Tuning an antibody against a DUF2849 protein

The target is a DUF2849 domain-containing protein from Nannocystaceae, and the binder is an antibody Fv. Every structure and every change in binding described here is a prediction, not a measurement.

Target sequence: MSLWMITGSSTDDGAPIYLQADGCWSRRVVDGEVLDDHERRDERLALARSGERQVCDPYPIEVLRGAGGEPRPRSLKQRIRAQGPTVPLVADRPRPGSRLEGPAARSA

Starting antibody, numbered sequentially along each chain: VH: EVQLVQSGAEVKKPGESLKISCKGSGYTFTSSMIGWVRQMPGKGLEWMGFIFPSSGFTNYAPSFQGQVTISADKSISTAYLQWSSLKASDTAMYYCARKNKENVDLTLGSWGQGTLVTVSS VL: DIQMTQSPSSLSASVGDRVTITCRASQSVSSYLAWYQQKPGKAPKLLIYAASSLQSGVPSRFSGSGSGTDFTLTISSLQPEDFATYYCQQAYKAPGTFGQGTKVEIK

Backbone model:
């Protein structure tokens, strides 16, 4: 049985964000709503794409439950994306849009 | 294998009510969005709105909000499109269509055969 | 609402011709764009989803490309059964707006 979560990029800075059950977005994948039903996934995705201006290009990713029950992305790409950049952004770097874009929509 | 079978053609007068149906088979009805699309004679396709059958969540395009009602009866795998008072401008072909399970968008993969509604004095 | 503009509105072509139809969205729809074929008296048939993915059962002479706002449907070698009206649809968010259609006719 596949588990899903809705993710996208913050309109503020391009950082990865994850849709929570209450309809708010979090920068931490562990806070994201885990969806185990295709219709529910599609409904949440439709809502995320309607009218909201906090997120760019919402899409579903497959997730697993870790040993402690925490959600984590199934793919390595999405796990790396969720962890953020391997080096800290410095104050003189441009923000996404006017600054360097990270691969796979990574954020500071 | 996936089939959407719509109710038959209707000839109505202005002011009459109408409810047309779309019965799904060959898949789990409550697993997929059903959309409704209008095509006026000689014209293009117009998105009307959709329903998620399990939750009952509906959405309408602005020009159809308040003009029609989209509903479903999941116990008989059937979606409905309903008017309380038809107008001559409602004369059109009406399609229901199902989102494919694999798509993560509003793409309509399986289509009913259409229901022709003719509204004339 | 996201408006979809197709070009051309109609075209005449011969069997074997390469046909290109374009679709422009009024704002970015990422890659969530579908193409449909409709023959007279019939329901639309899905050809392409997600801008470039071929629906099962659709011949490989059909291809789609583009992202963001500009999209193209190509028929590499037109066949007699391809004379129809073609529609794009942005499938990103409701309302899932269609283009006005492109009628492909026999020259």
């Amino acid at each position: 049985m596949s588990l899903w979560m809705i993710t996208g990029s913050s309109t503020d800075d391009g950082a990865p964000i994850y849709l929570q059950a209450d309809g708010c977005w979090s920068r931490r994948v562990v806070d994201g709503e885990v969806l185990d039903d295709h219709e529910r996934r599609d409904e949440r995705l439709a809502l995320a794409r309607s009218g909201e201006r906090q997120v760019c290009d919402p899409y579903p990713i497959e997730v697993l439950r870790g040993a402690g029950g925490e959600p984590r992305p199934r793919s390595l790409k999405q796990r790396i994306r969720a962890q953020g950049p391997t080096v800290p952004l410095v104050a003189d770097r441009p923000r996404p849009g006017s600054r360097l874009e990270g691969p796979a929509a990574r954020s500071a | 294998e996936v089939q959407l079978v719509q109710s038959g053609a209707e000839v109505k007068k202005p002011g009459e009510s109408l409810k047309i149906s779309c019965k799904g088979s060959g898949y789990t009805f409550t697993s997929s969005m059903i959309g409704w699309v209008r095509q006026m004679p000689g014209k293009g396709l117009e998105w009307m709105g959709f329903i998620f059958p399990s939750s009952g969540f509906t959405n309408y395009a602005p020009s159809f909000q308040g003009q029609v009602t989209i509903s479903a009866d999941k116990s008989i795998s059937t979606a409905y499109l309903q008017w309380s008072s038809l107008k001559a401008s409602d004369t059109a072909m009406y399609y229901c269509a199902r989102k494919n399970k694999e798509n993560v968008d509003l793409t309509l993969g399986s289509w009913g055969q259409g229901t022709l509604v003719t509204v004339s004095s | 609402d996201i408006q979809m503009t197709q070009s051309p509105s109609s075209l005449s072509a011969s069997v074997g011709d390469r046909v290109t139809i374009t679709c422009r969205a009024s704002q970015s729809v990422s890659s969530y764009l579908a193409w449909y074929q409709q023959k007279p008296g019939k329901a639309p048939k899905l050809l392409i989803y997600a801008a470039s993915s071929l629906q099962s059962g659709v011949p490989s002479r059909f291809s789609g490309s583009g992202s963001g706002t500009d999209f193209t449907l190509t028929i590499s070698s037109l066949q007699p059964e391809d004379f129809a009206t073609y529609y794009c649809q942005q499938a990103y968010k409701a309302p899932g707006t269609f283009g006005q259609g492109t009628k492909v006719e026999i020259k």

The site centres on a helical stretch of the target carrying acidic Glu39, Asp42 and Glu43 alongside Arg41, Leu45, Ala46, Leu47 and Arg49. Nearby are Glu52, Asp57 and Pro58 in loops, and Trp4, Tyr59 and Pro60 in strands. Each round makes substitutions in the working design, the best so far, and is compared with it.

We begin with heavy-chain F52D and light-chain Y92H. Phe52, in CDR-H2, rests against the target's Glu39, Asp42 and Glu43, while Tyr92, in CDR-L3, lies against Arg49, Asp57 and Pro58. Predicted affinity falls sharply, and no reliable pose emerges. An aspartate among acids would plausibly be repelled, but the two substitutions cannot be judged separately.

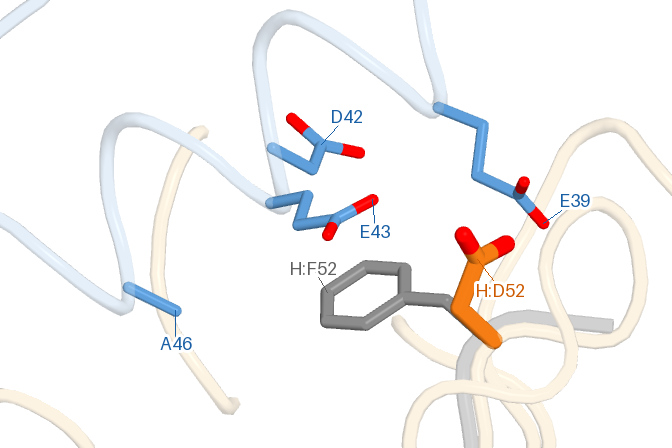
Heavy-chain F52D overlaid on the earlier pose near Glu39, Asp42, Glu43 and Ala46, with the old side chain gray, the new one orange and target residues blue. Each close-up shows one of several predicted models, with close polar atoms joined by dashes; the discussion ignores those that don't recur across predictions.

Round two pairs heavy-chain S31D with light-chain Y92W. Ser31, in CDR-H1, only grazes the target's His38 and Glu39, and Tyr92 sits as before. The computed verdict is much weaker binding. Trp92 keeps the tyrosine's partners, while Asp31 lands near the target's Asp37. Charge repulsion may contribute, though the bulkier ring could too.

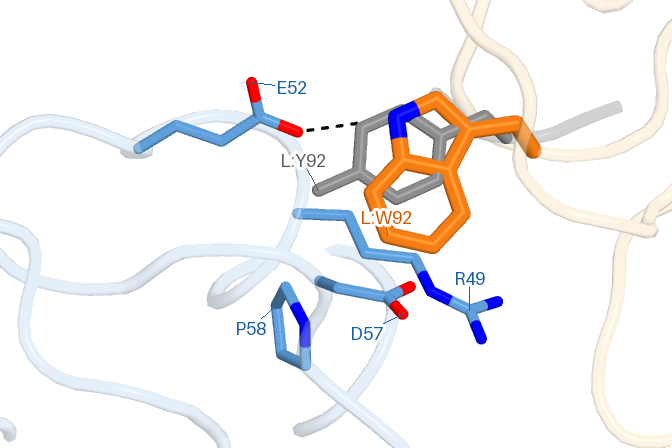
Light-chain Y92W with target Arg49, Glu52, Asp57 and Pro58.

Next comes heavy-chain F57L/N103A. Phe57, in CDR-H2, leans on the target's Glu43 and Leu47, and Asn103, in CDR-H3, brushes Arg41 and Asp42. The predicted consequence is stronger binding, and this becomes the working design. Leu57 keeps both partners, so a ring seems unnecessary there, and Ala103 just skims Arg41. Elsewhere, heavy-chain Ser55 loses its backbone hydrogen bond to Glu39, and heavy-chain Lys101 leaves His38. These contacts do not explain the gain, and neither substitution can take sole credit.

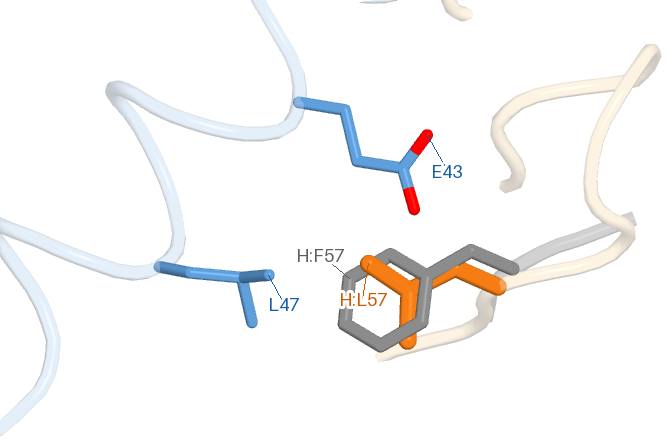
Heavy-chain F57L with target Glu43 and Leu47.

Light-chain Y32Q replaces a CDR-L1 tyrosine that both lies against the target's Arg49 and hydrogen-bonds to it. Modelled affinity decreases. Gln32 hardly reaches the arginine, which suggests that a flexible amide cannot replace a broad ring with a polar tip.

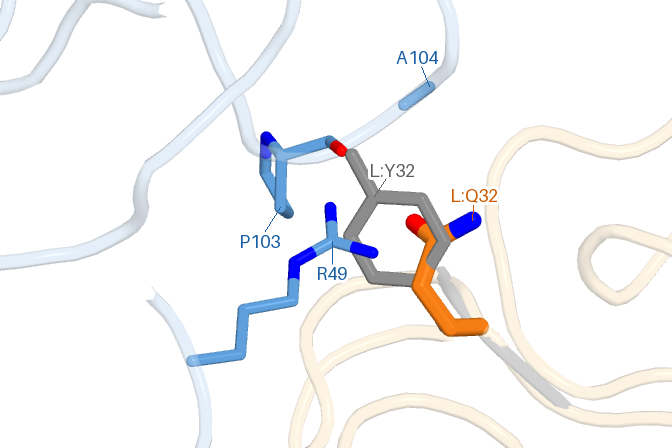
Light-chain Y32Q near target Arg49, Pro103 and Ala104, with the old binder overlaid on the new pose.

Round five combines heavy-chain F52R with light-chain Y92N. In the working design, Phe52 touches the target's Ala46 as well as the acidic cluster, and Tyr92 rests on Arg49. The prediction is far weaker binding, with no dependable pose. Arginine looks like a natural partner for acids, but its charge does not rescue this pair of substitutions.

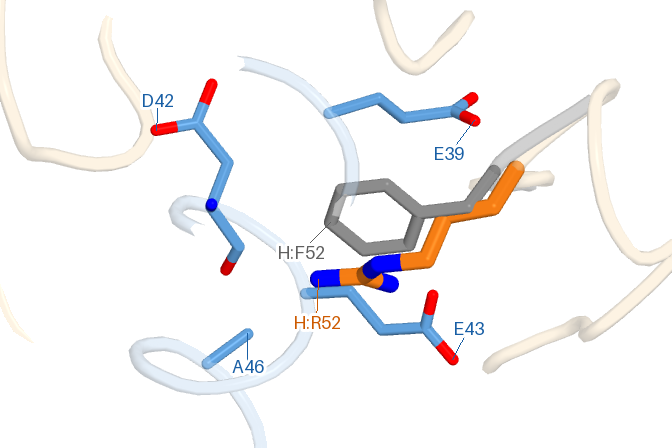
Heavy-chain F52R overlaid on the earlier pose near target Glu39, Asp42, Glu43 and Ala46.

Heavy-chain P53I changes a CDR-H2 proline in faint contact with the target's Glu39. The expected result is about the same binding, so the working design stays. Ile53 gains a backbone hydrogen bond to Glu39, evidently too little to make a difference overall.

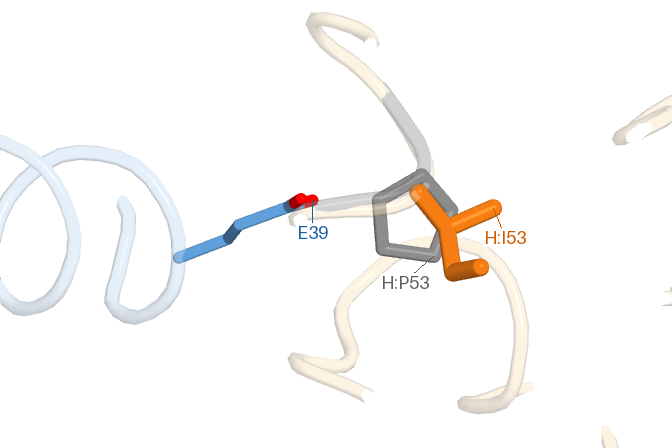
Heavy-chain P53I with target Glu39.

Light-chain Y92R alters only the tyrosine resting on the target's Arg49. Predicted affinity drops. Arg92 forms a salt bridge with the target's Glu52 but no longer lies against Arg49. The ion pair apparently does not repay the loss of the ring.

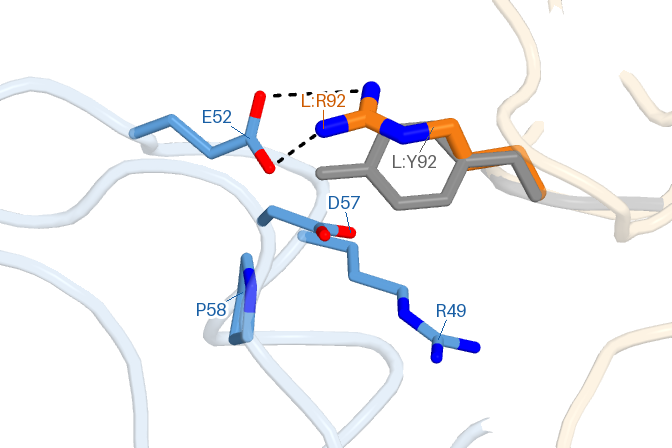
Light-chain Y92R with target Arg49, Glu52, Asp57 and Pro58.

Heavy-chain F52M puts a flexible, nonpolar side chain where phenylalanine meets the target's Glu39, Asp42, Glu43 and Ala46. Computed binding is much weaker, and the model finds no convincing pose. This substitution stands alone, so hydrophobicity seems insufficient. The flat, rigid ring probably fits against the helix's side-chain carbons in a way methionine cannot.

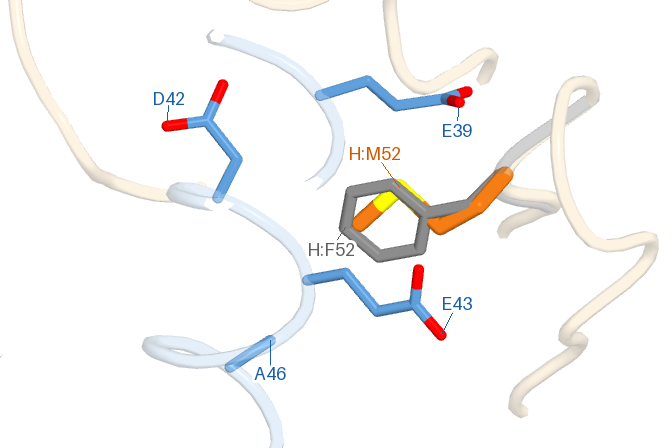
Heavy-chain F52M overlaid on the earlier pose near target Glu39, Asp42, Glu43 and Ala46.

Round nine tries heavy-chain S32D, at a CDR-H1 serine that grazes the target's Glu39. The predicted effect is essentially preserved binding, and the substitution is not kept. Asp32 sits near the target's Asp42, so like charges are not always costly, perhaps because this position is peripheral.

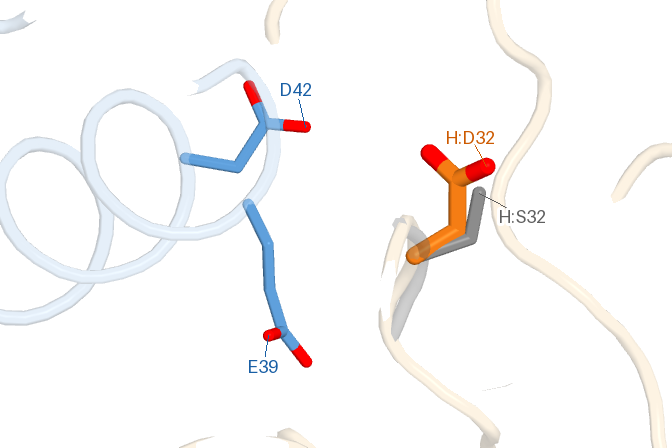
Heavy-chain S32D near target Glu39 and Asp42, with the old binder overlaid on the new pose.

Heavy-chain F52Y/K101L adds a hydroxyl to the ring on the helix and replaces a CDR-H3 lysine that now has no stable target contact. Modelled affinity falls steeply. Tyr52 still meets the acids but loses Ala46, and Leu101 finds no lasting partner. The hydroxyl may fit poorly, or removing a positive charge near an acidic surface may hurt; this round cannot tell which.

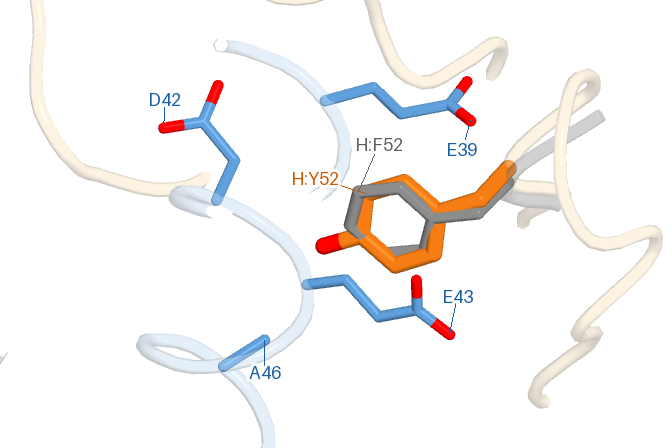
Heavy-chain F52Y with target Glu39, Asp42, Glu43 and Ala46.

Heavy-chain K99P comes together with light-chain Y92L. Lys99, in CDR-H3, lies against the target's Asp42 and forms a salt bridge with it, despite Arg41 nearby. Tyr92 rests on Arg49. The forecast is far weaker binding, without a trustworthy pose. Proline cannot make that bridge and may distort the loop, while leucine lacks the tyrosine's ring, so either could be responsible.

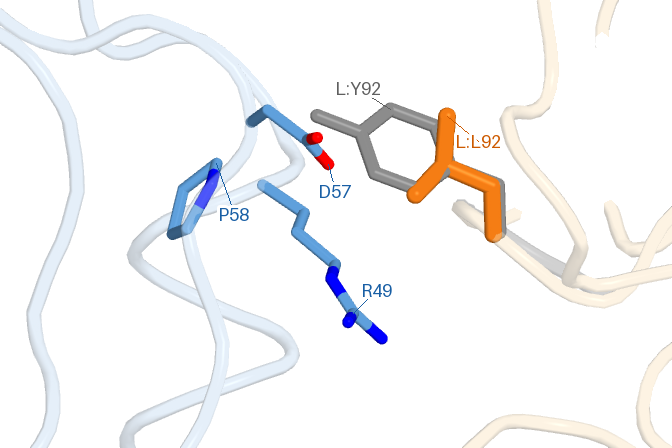
Light-chain Y92L overlaid on the earlier pose near target Arg49, Asp57 and Pro58.

Heavy-chain K99N, on its own, swaps the lysine paired with the target's Asp42 for a neutral amide. The computed consequence is a large loss of binding. Asn99 hydrogen-bonds to Asp42, and heavy-chain Lys101 takes up a salt bridge with it, yet these do not compensate. The lysine's reach and charge seem to matter specifically at position 99.

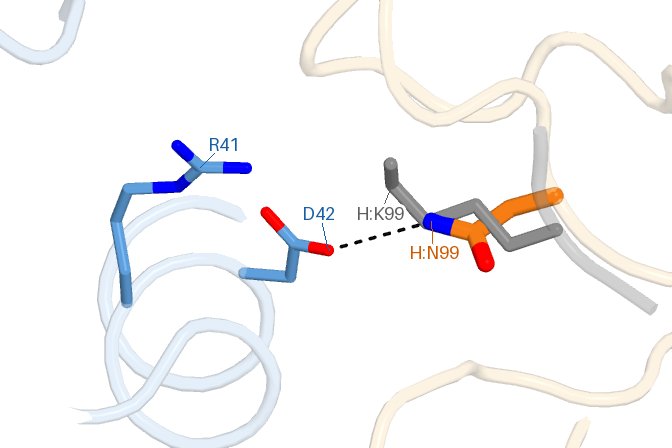
Heavy-chain K99N with target Arg41 and Asp42.

Light-chain Y92S trades the ring on the target's Arg49 for a small polar side chain. Predicted affinity declines. Ser92 scarcely touches the arginine. As with Y92R, the likely cost is the lost aromatic surface, which a hydroxyl alone cannot supply.

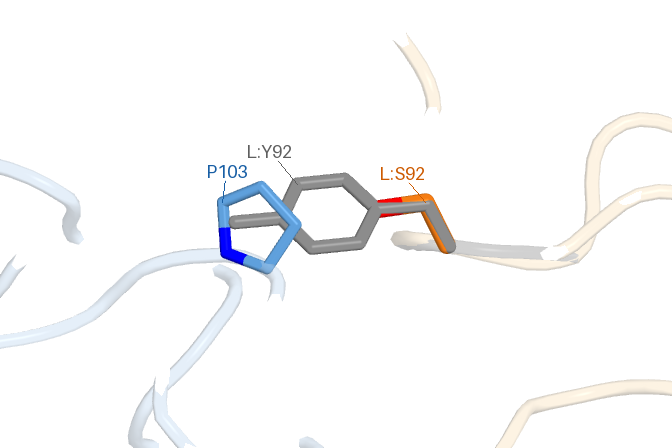
Light-chain Y92S near target Pro103, with the old binder overlaid on the new pose.

Heavy-chain F52H places a smaller, polar ring where phenylalanine covers the target's Glu39, Asp42, Glu43 and Ala46. The model calls binding much weaker and settles on no clear pose. Taken with methionine, this suggests the spot needs a ring that is both large and nonpolar.

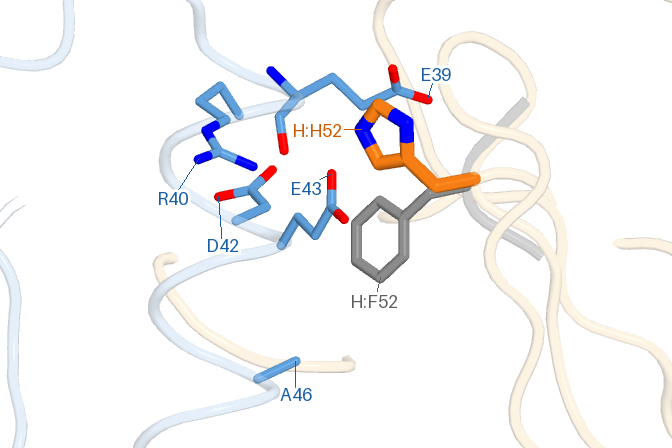
Heavy-chain F52H overlaid on the earlier pose near target Glu39, Arg40, Asp42, Glu43 and Ala46.

Heavy-chain V104F enlarges a CDR-H3 valine that touches the target's Pro60 and makes a backbone hydrogen bond to Arg49. The predicted outcome is stronger binding, and the substitution is kept. Phe104 retains both interactions and also reaches the target's Trp4 and Arg41, probably filling space that valine left empty. Heavy-chain Lys99 is also no longer close to the like-charged Arg41, which may help.

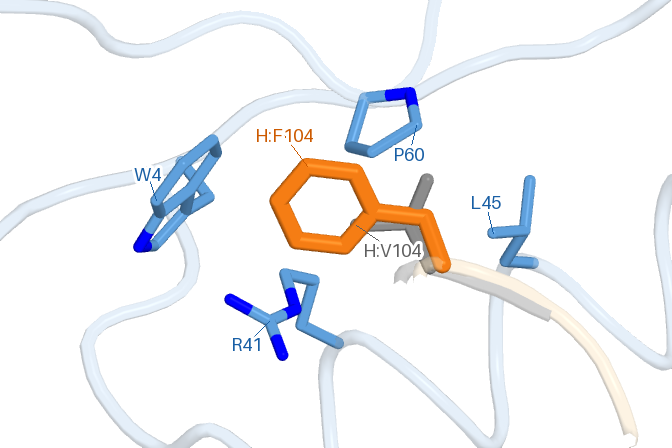
Heavy-chain V104F with target Trp4, Arg41, Leu45 and Pro60.

The best design overall carries heavy-chain F57L/N103A/V104F. It is predicted to bind better than the starting antibody, with a confidently modelled interface.

Final sequence: VH: EVQLVQSGAEVKKPGESLKISCKGSGYTFTSSMIGWVRQMPGKGLEWMGFIFPSSGLTNYAPSFQGQVTISADKSISTAYLQWSSLKASDTAMYYCARKNKEAFDLTLGSWGQGTLVTVSS VL: DIQMTQSPSSLSASVGDRVTITCRASQSVSSYLAWYQQKPGKAPKLLIYAASSLQSGVPSRFSGSGSGTDFTLTISSLQPEDFATYYCQQAYKAPGTFGQGTKVEIK

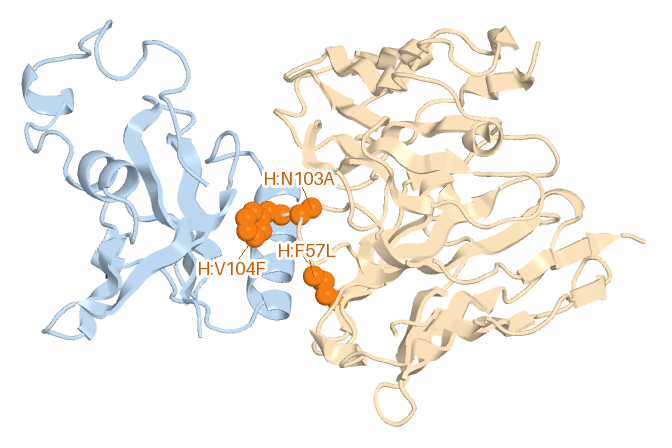
The final complex, with the target pale blue, the binder pale orange and the side chains that differ from the start as orange spheres.

On the target's acidic helix, the predictions favor heavy-chain Phe52 lying across Glu39, Asp42, Glu43 and Ala46, and heavy-chain Lys99 pairing with Asp42. Heavy-chain Ser54 and Ser55 add hydrogen bonds to Glu39 and Glu43, and leucine serves at heavy-chain position 57 beside Leu47. The patch formed by Trp4, Arg41 and Pro60 suits a large aromatic at heavy-chain position 104.

Around the target's Arg49, they favor light-chain Tyr32 and Tyr92, with light-chain Lys93 alongside. In the final model, Tyr92 also touches Asp57 and Pro58 and hydrogen-bonds to Glu52.

The changes to avoid, on these predictions, are replacing heavy-chain Phe52, neutralizing heavy-chain Lys99, or trading either light-chain tyrosine for a polar or charged side chain without a ring. Charged as this site is, a new salt bridge or hydrogen bond is no assurance of better predicted binding, and much of the interface appears to depend on well-fitted rings.